Side-chain replacements in a nanobody designed against IscA

The starting design is a nanobody (VHH) modelled with its CDR3 loop lying along strands of IscA, an iron-binding protein of Fe-S cluster assembly from Actinomycetes. All structures and binding changes described here are computational predictions, not experimental observations.

Target sequence: MLTLTDNARFAVQDIAARAGLPEEGGLRIAESEAQTGAFELSLVAAPLDGDEIIDAGSAHVYVEPTTSEILADQKLDAVPSPEGTGFLLAPQDAPDAGADGVAR

Starting nanobody: QVQLVESGGGMVQPGGSLRLSCAASGFTIEDFDMSWVRRAPGKGPEWVSYIKAEDDPPIYADSVKGRFTISRDNAKNTLYLQMNSLKPEDTALYYCARESKGDFPLLDYWGQGTQVTVSS

A model of the two together, with the target as the first chain:
């Protein structure tokens, strides 16, 4: 199951509040129609039928059913960008590259 | 399959320069916005710079403006980050990332990173 960092949970809550979404409103992750193999984020008023509901605390995050399996070992994080909050996907258990020095 | 491979990191003294490269495969970099993101020791990811697929100027974080230059060579399917006037606070693992656009930017693929260490 996709997980969220604390940064991502706070970002989604803030975005939903500023957008004035209904209580179920949140962020949805799905495959892009324009670019095969890419993922896109969108704001939704509620989950679509069959969406996976991610445990995001007070935030609401939904994943398209076909995308859910692909992202099962990933986490969603948030970073500042020049146009506001950007998001990124990363492996849930990726090692700290600075500490790893490569397995020897 | 999508792959991004960063290289060009190393140890450099303050005031030095490095050029990072990111070789992309499985997609055409000119069709995507591309980013550099860094993670300093004990810190979360920080966006550094991005270059748009369109003919818009690149954009930089305030902390690196005037020192770093993002570019790409579409013929080589490669993204670059020229880093000049390096400071100890630039020490980090630097990642190349591909950006997908929906209502919000999403870095959906990124590489293993290349280490940059700036110390005396």
């Amino acid at each position: 199951m996709l997980t969220l960092t604390d940064n991502a949970r706070f970002a989604v809550q803030d975005i939903a509040a500023r957008a004035g979404l209904p209580e179920e409103g949140g962020l949805r992750i799905a495959e892009s129609e324009a670019q095969t193999g890419a993922f896109e984020l969108s704001l939704v008023a509620a989950p679509l039928d069959g969406d996976e509901i991610i445990d995001a605390g007070s935030a609401h995050v939904y994943v398209e059913p076909t995308t859910s399996e692909i992202l099962a070992d990933q986490k969603l994080d948030a970073v500042p960008s020049p146009e506001g909050t950007g998001f990124l996907l990363a492996p849930q258990d990726a090692p700290d590259a600075g500490a790893d020095g490569v397995a020897r | 399959q999508v792959q991004l491979v960063e290289s060009g990191g190393g140890m450099v003294q303050p005031g030095g320069s490095l050029r990072l490269s990111c070789a992309a495969s499985g997609f055409t970099i000119e069709d995507f916005d591309m980013s550099w993101v860094r993670r300093a020791p004990g810190k979360g990811p920080e966006w550094v710079s991005y270059i748009k697929a369109e003919d818009d100027p690149p954009i930089y974080a305030d902390s690196v403006k005037g020192r770093f230059t993002i570019s790409r060579d579409n013929a080589k399917n490669t993204l670059y980050l020229q880093m000049n006037s390096l400071k100890p606070e630039d020490t980090a693992l630097y990642y190349c990332a591909r950006e997908s656009k929906g209502d919000f930017p999403l870095l959906d693929y990124w590489g293993q990173g290349t280490q940059v260490t700036v110390s005396s």

Numbering runs sequentially along each chain, not by an antibody scheme. Residues belong to the nanobody unless identified as the target's or IscA's.

CDR3 pairs its backbone with the target's, D103 with target L41, P105 with target F87, and L107 with target F87 and L89. F104 reaches a hydrophobic cluster of target I15, L27, L41, L43 and F87, while L106 sits among target F39, L41, F87, L88 and L89. Outside this loop, CDR1 meets target Q35, and the framework and CDR2 together cover target V79, P82 and L88. Each mutant is made from and compared with the reference, the best design so far, which is initially this one.

With S100T, predicted binding is improved. Both side chains allow a hydrogen bond to the backbone of target F39, but threonine also rests against that residue. Its extra methyl group probably adds packing at no cost to the polar contact. E99 now lies near the like-charged target E83, yet the mutant still becomes the reference.

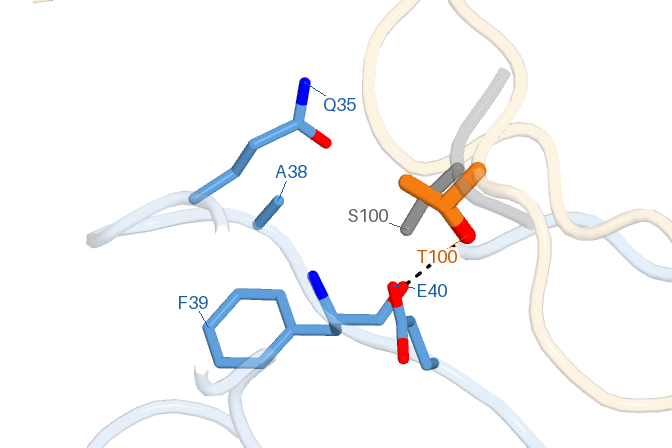
S100T beside target Q35, A38, F39 and E40, with the old side chain gray, the new one orange and target residues blue. These views use one predicted model apiece and draw its polar contacts as dashes; the discussion ignores those that don't recur across predictions.

F32S/D103R/D108R/Y109W is strongly disfavored by the calculation. In the reference, F32 touches target Q35 and A38, and the two aspartates bond to the target's backbone. The mutant cannot be placed reliably, so its contacts are unknown. Reversing two charges at the interface is a plausible cause, but no replacement can be singled out.

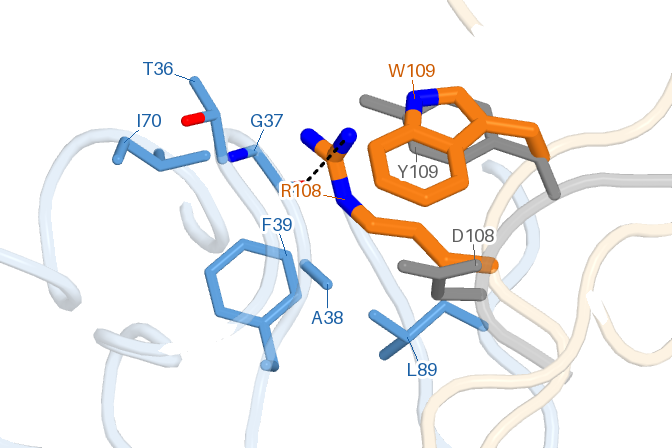
D108R and Y109W near target G37, A38, F39 and L89.

For Y50A/P105Q/L106Y/Y109R, predicted affinity falls sharply. Alanine cannot supply the hydrogen bond that Y50 makes to target E83, glutamine lacks proline's rigidity, and tyrosine brings a larger, partly polar ring to the hydrophobic site of L106. Any of these could matter, and the model offers no dependable structure to distinguish them.

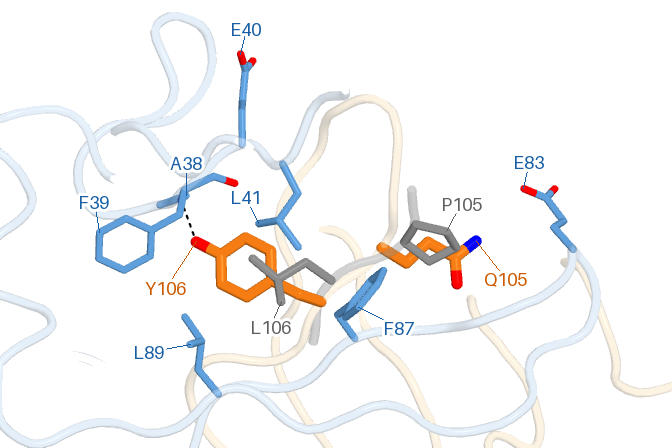
L106Y and P105Q with target F39, L41, E83, F87 and L89.

R98K/G102D/L107F/D108R comes out far behind in the prediction. R98 and G102 only graze IscA in the reference, whereas L107 and D108 bond to its backbone. How the mutant sits is uncertain. Added bulk and altered charges may disturb the loop's fit.

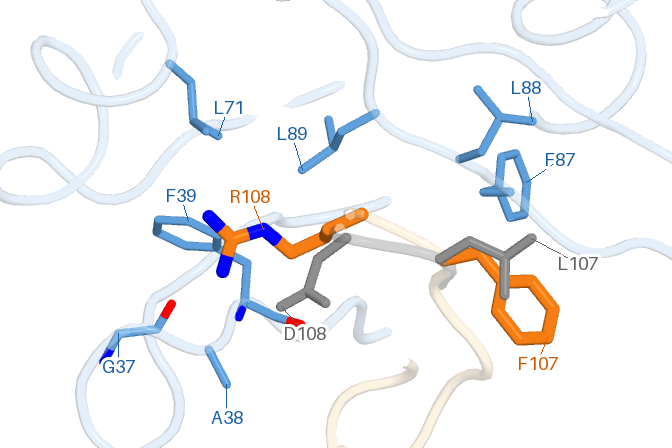
D108R and L107F, laid onto the earlier design's pose, near target F39, F87, L88 and L89.

L107I is predicted to boost binding and joins S100T in the reference. Isoleucine keeps leucine's backbone hydrogen bonds with target F87 and L89 and its contact with target L88, so the local contacts do not explain the gain. Side chains branched at the beta carbon tend to favor an extended backbone, which may suit this pairing. The close approach of E99 to target E83 also disappears.

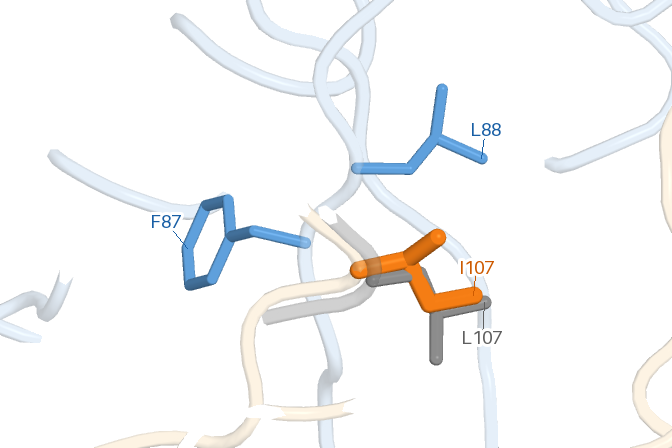
L107I beside target F87 and L88.

T100V reduces predicted binding, so threonine stays. Valine has nearly the same shape and touches target A38, F39 and E40, but the hydrogen bond to the backbone of target F39 is gone. Taken with S100T, this suggests that the position benefits from a hydroxyl and a methyl together.

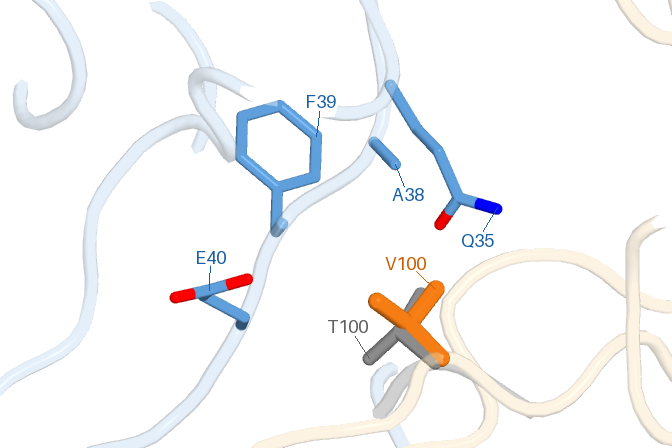
T100V beside target A38, F39 and E40.

L106I is predicted to diminish binding greatly. Isoleucine still meets target L41, F87 and L89, but loses leucine's contacts with target F39, E40 and L88. Moving the branch toward the backbone apparently leaves this site poorly filled. The very replacement that helps at 107 is costly one residue away.

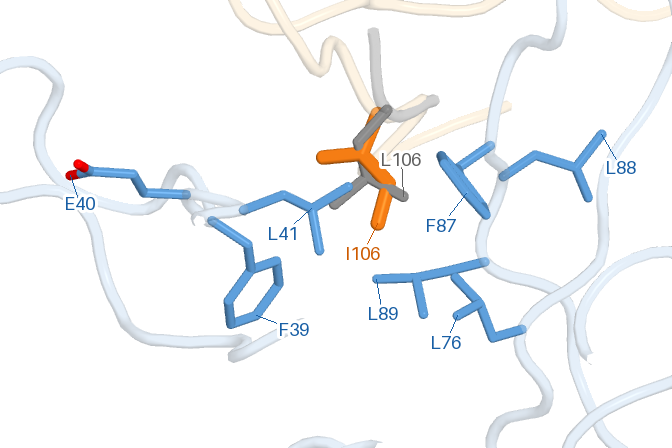
L106I among target F39, E40, L41, F87, L88 and L89.

With K52R, predicted binding is essentially unchanged. Lysine's salt bridge to target E83 is lost, and arginine finds no lasting partner. Elsewhere, W47 gains contact with target V79 and G86 while W110 leaves target L88. These shifts may offset one another, and the reference stays as it is.

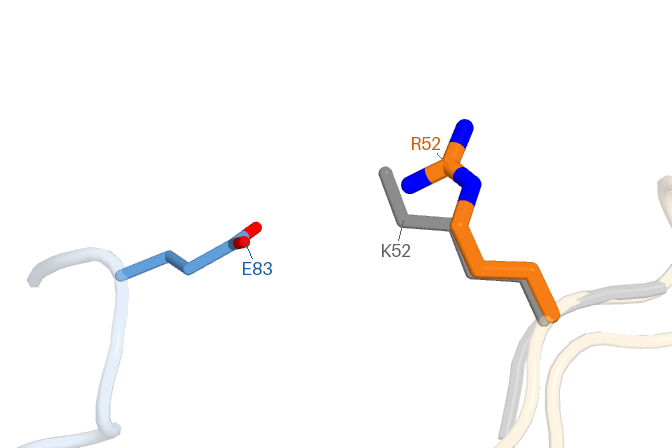
K52R near target E83.

E99A comes out about level in the prediction and is not kept. Neither glutamate nor alanine makes a persistent contact with IscA, which may be why the charge is dispensable. New contacts from the nanobody's R39 to target A97 and from W47 to target G86 bring no clear benefit.

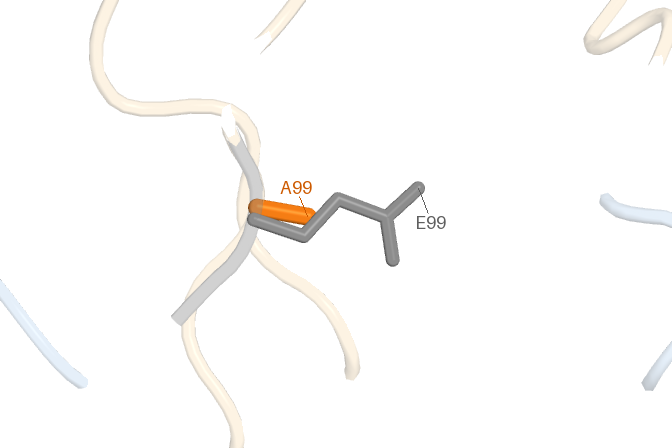
E99A, with no target residue close enough to be drawn.

Predicted affinity falls with D103L. Aspartate makes a backbone pairing with target L41, lies against target S42 and bonds to the backbone of target L43. Leucine merely touches target L43. Although hydrophobic contacts appear elsewhere, this stretch of IscA seems to need a polar partner for its backbone.

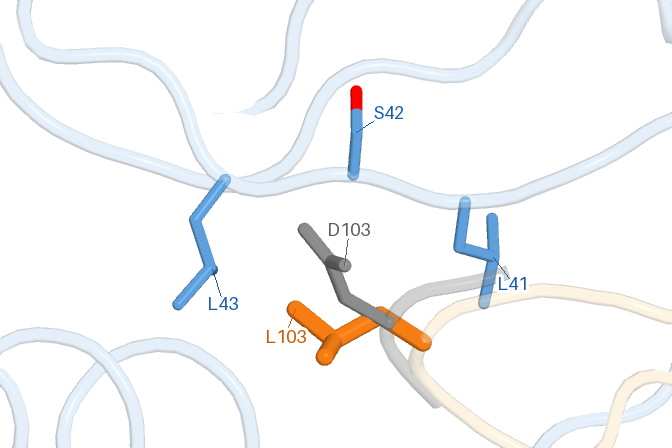
D103L alongside target L41, S42 and L43.

F104M leaves predicted binding about the same, and the reference keeps phenylalanine. Methionine holds on to target I15 and F87, gives up target L27 and L43, and picks up target L41. A flexible hydrophobic chain can apparently stand in for the ring.

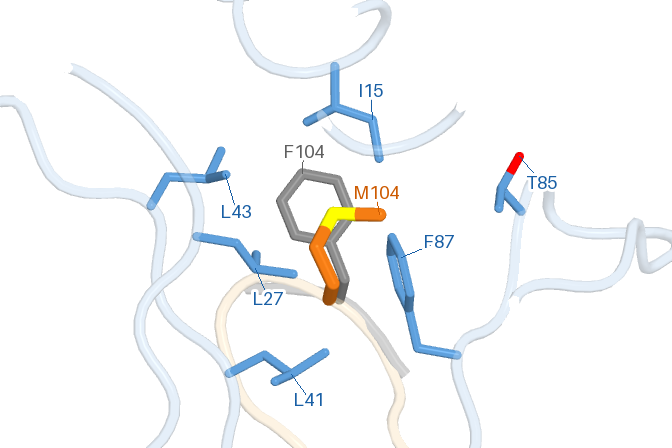
F104M among target I15, L27, L41, L43 and F87.

K52R/P57A/E99A/K101R comes out ahead in the prediction, and all four replacements enter the reference. R52 preserves the salt bridge to target E83, and R101 forms another to the same glutamate, whereas K101 only brushes target E40. Positions 57 and 99 have no stable target contact before or after. W47 and Y50 also gain contacts on the target's V79 to G86 stretch.

More positive charge around target E83, with the acidic E99 removed, is a reasonable explanation. However, K52R and E99A are each neutral alone, and the other two are not tested separately, so the credit belongs to the combination.

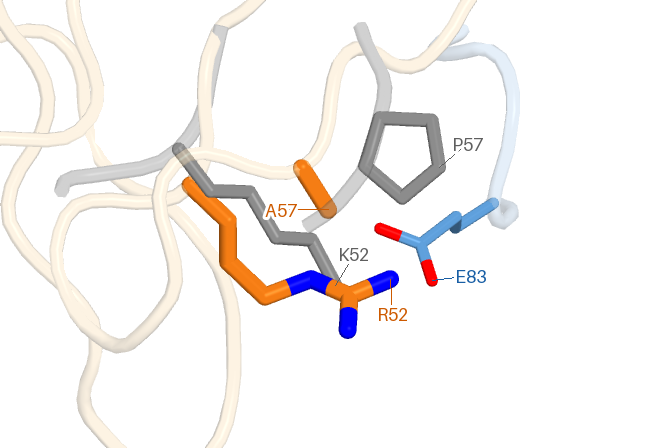
K52R and P57A, shown with target E83.

With D31G/D103E/L106F/D108E, predicted binding is greatly reduced. The contacts do not readily show why. G31 bonds to target Q35 through the backbone, both glutamates preserve the aspartates' hydrogen bonds, and F106 keeps leucine's neighbors while adding target L76. T100 does lose target E40. The larger side chains may strain the loop, since touching more residues need not mean fitting better.

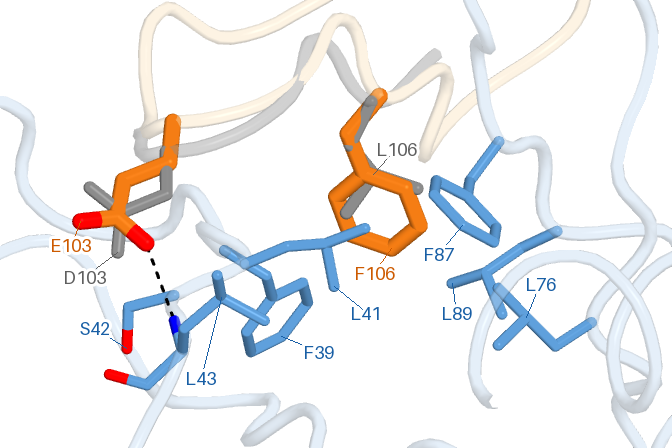
L106F and D103E with target F39, L41, S42, L43, L76 and F87.

F104I makes no clear difference to predicted affinity and is not adopted. Isoleucine retains target I15, L43 and F87 and trades target L27 for target L41. Unlike the site around 106, this cluster appears to accommodate a beta-branched side chain.

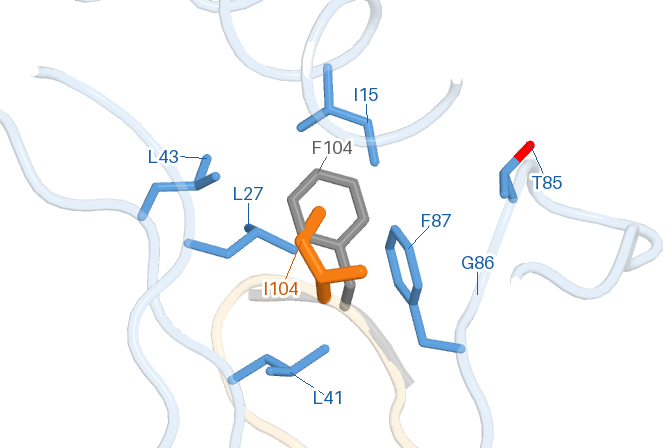
F104I among target I15, L27, L41, L43 and F87.

The calculation strongly disfavors R98D. Arginine only skims target G37 and A38, and aspartate makes no lasting contact, so the effect is probably indirect. F32 loses target A38, and R52 loses its salt bridge to target E83. Sitting at the base of CDR3, R98 may help organize the binding loops, and an acid there could also be unwelcome near so acidic a target.

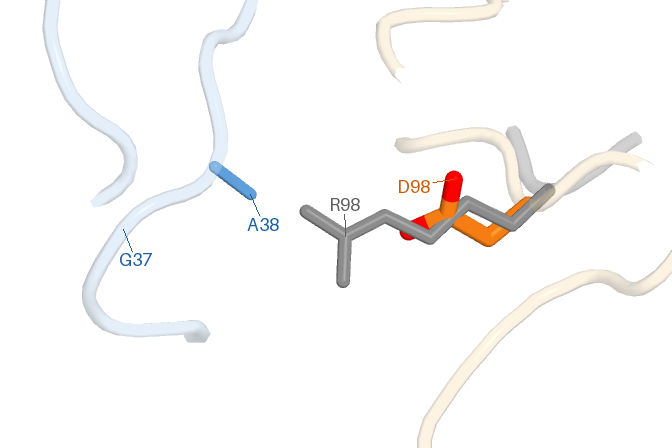
R98D near target G37 and A38.

Predicted affinity falls steeply with L106T. The smaller, more polar threonine reaches target L41, F87 and L89 but misses target F39 and L88, as isoleucine does. D108 also loses its hydrogen bond to the backbone of target F39, and T100 its contact with target E40. Leucine's reach seems to help seat the neighboring residues too.

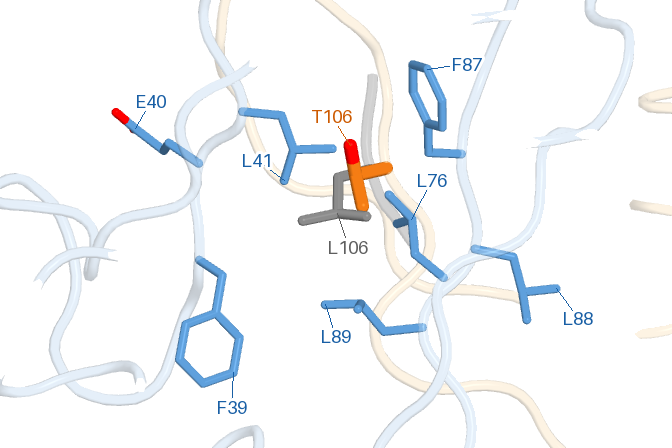
L106T among target F39, L41, F87, L88 and L89.

G102I/F104W/L106W/D108L is predicted to diminish binding severely. It puts two bulky tryptophans where F104 and L106 fit against IscA, replaces a flexible glycine, and removes the aspartate that bonds to target F39. No trustworthy arrangement of the complex emerges, so overcrowding is only a possible explanation.

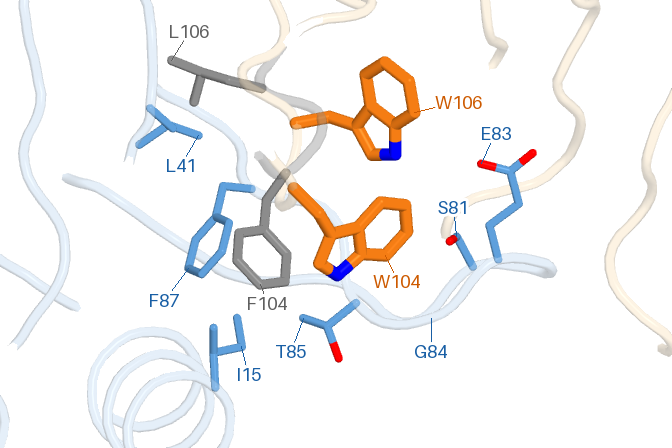
L106W and F104W near target I15, L41, T85 and F87.

With F104L, predicted binding is effectively unchanged, and phenylalanine remains. Leucine contacts target I15, L41, L43 and F87, just as isoleucine does, and does not reach target L27. The three single replacements here suggest that a hydrophobic side chain of moderate size is enough.

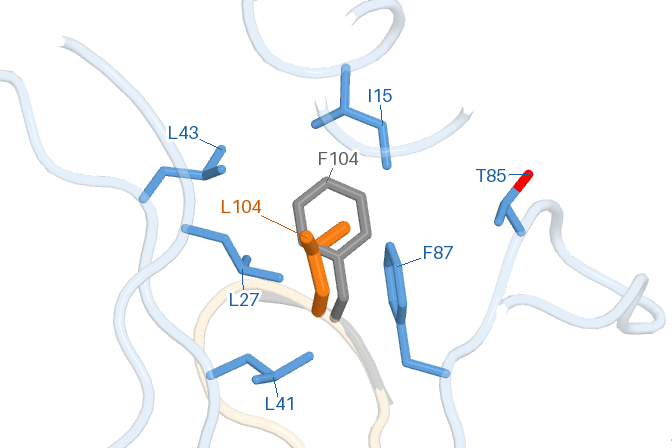
F104L among target I15, L27, L41, L43 and F87.

F32Y/T100S/I107L/D108N ends up far behind in the prediction. S100 keeps its hydrogen bond but loses threonine's packing against target F39 and E40. Y32 exchanges contact with target A38 for a bond to the backbone of target T36, while L107 and N108 maintain their positions' hydrogen bonds. Y50 also disengages from target P82 and E83. Undoing two earlier gains probably contributes, although the effects of the four replacements cannot be separated.

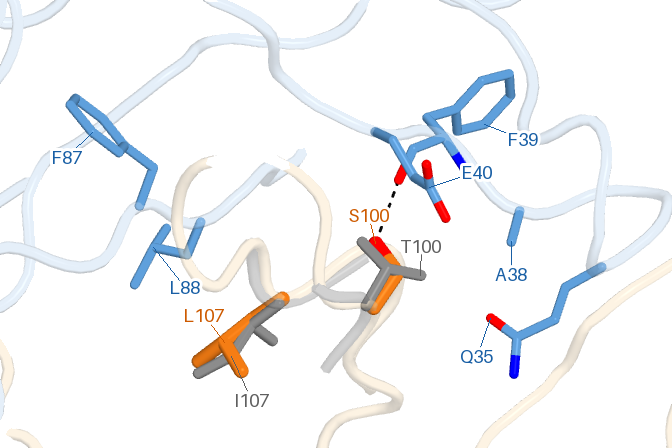
I107L and T100S with target A38, F39, E40, F87 and L88.

The best design overall carries K52R/P57A/E99A/S100T/K101R/L107I. Its predicted binding is greatly improved over the start, and its interface is modelled with confidence.

Final nanobody: QVQLVESGGGMVQPGGSLRLSCAASGFTIEDFDMSWVRRAPGKGPEWVSYIRAEDDAPIYADSVKGRFTISRDNAKNTLYLQMNSLKPEDTALYYCARATRGDFPLIDYWGQGTQVTVSS

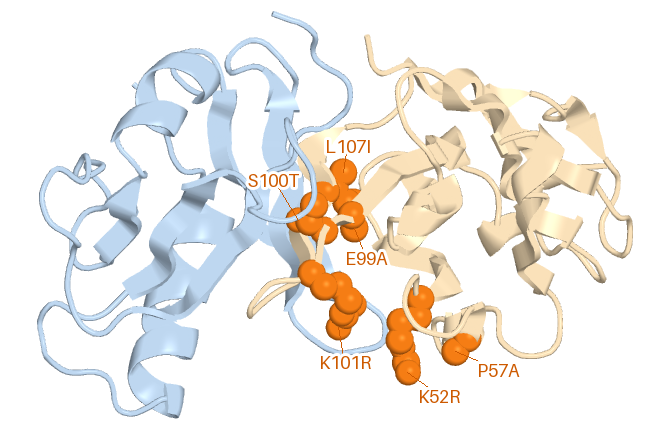
The whole final complex, with IscA pale blue, the nanobody pale orange and the side chains that differ from the start as orange spheres.

Against IscA, the predictions favor a CDR3 that bonds to the backbone of two target segments, F39 to L43 and F87 to L89, and fills the hydrophobic surface between them. Leucine is preferred at 106, where it reaches both target F39 and target L88. Position 104 is more forgiving, with phenylalanine, methionine, isoleucine and leucine about equal. Around these, the favored residues are threonine at 100, aspartate at 103 and isoleucine at 107. Aspartate at 108 is a sensible choice too, though it is only ever replaced alongside other residues. Near target E83, the favored combination has arginines at 52 and 101 with alanines at 57 and 99, while W47 and Y50 cover the adjoining surface.

The predictions argue against beta-branched residues at 106, nonpolar replacements that sacrifice hydrogen bonds at 100 or 103, and an acid in place of R98, however little that arginine touches the target. They also disfavor adding bulk at several of the closely fitted CDR3 positions at once.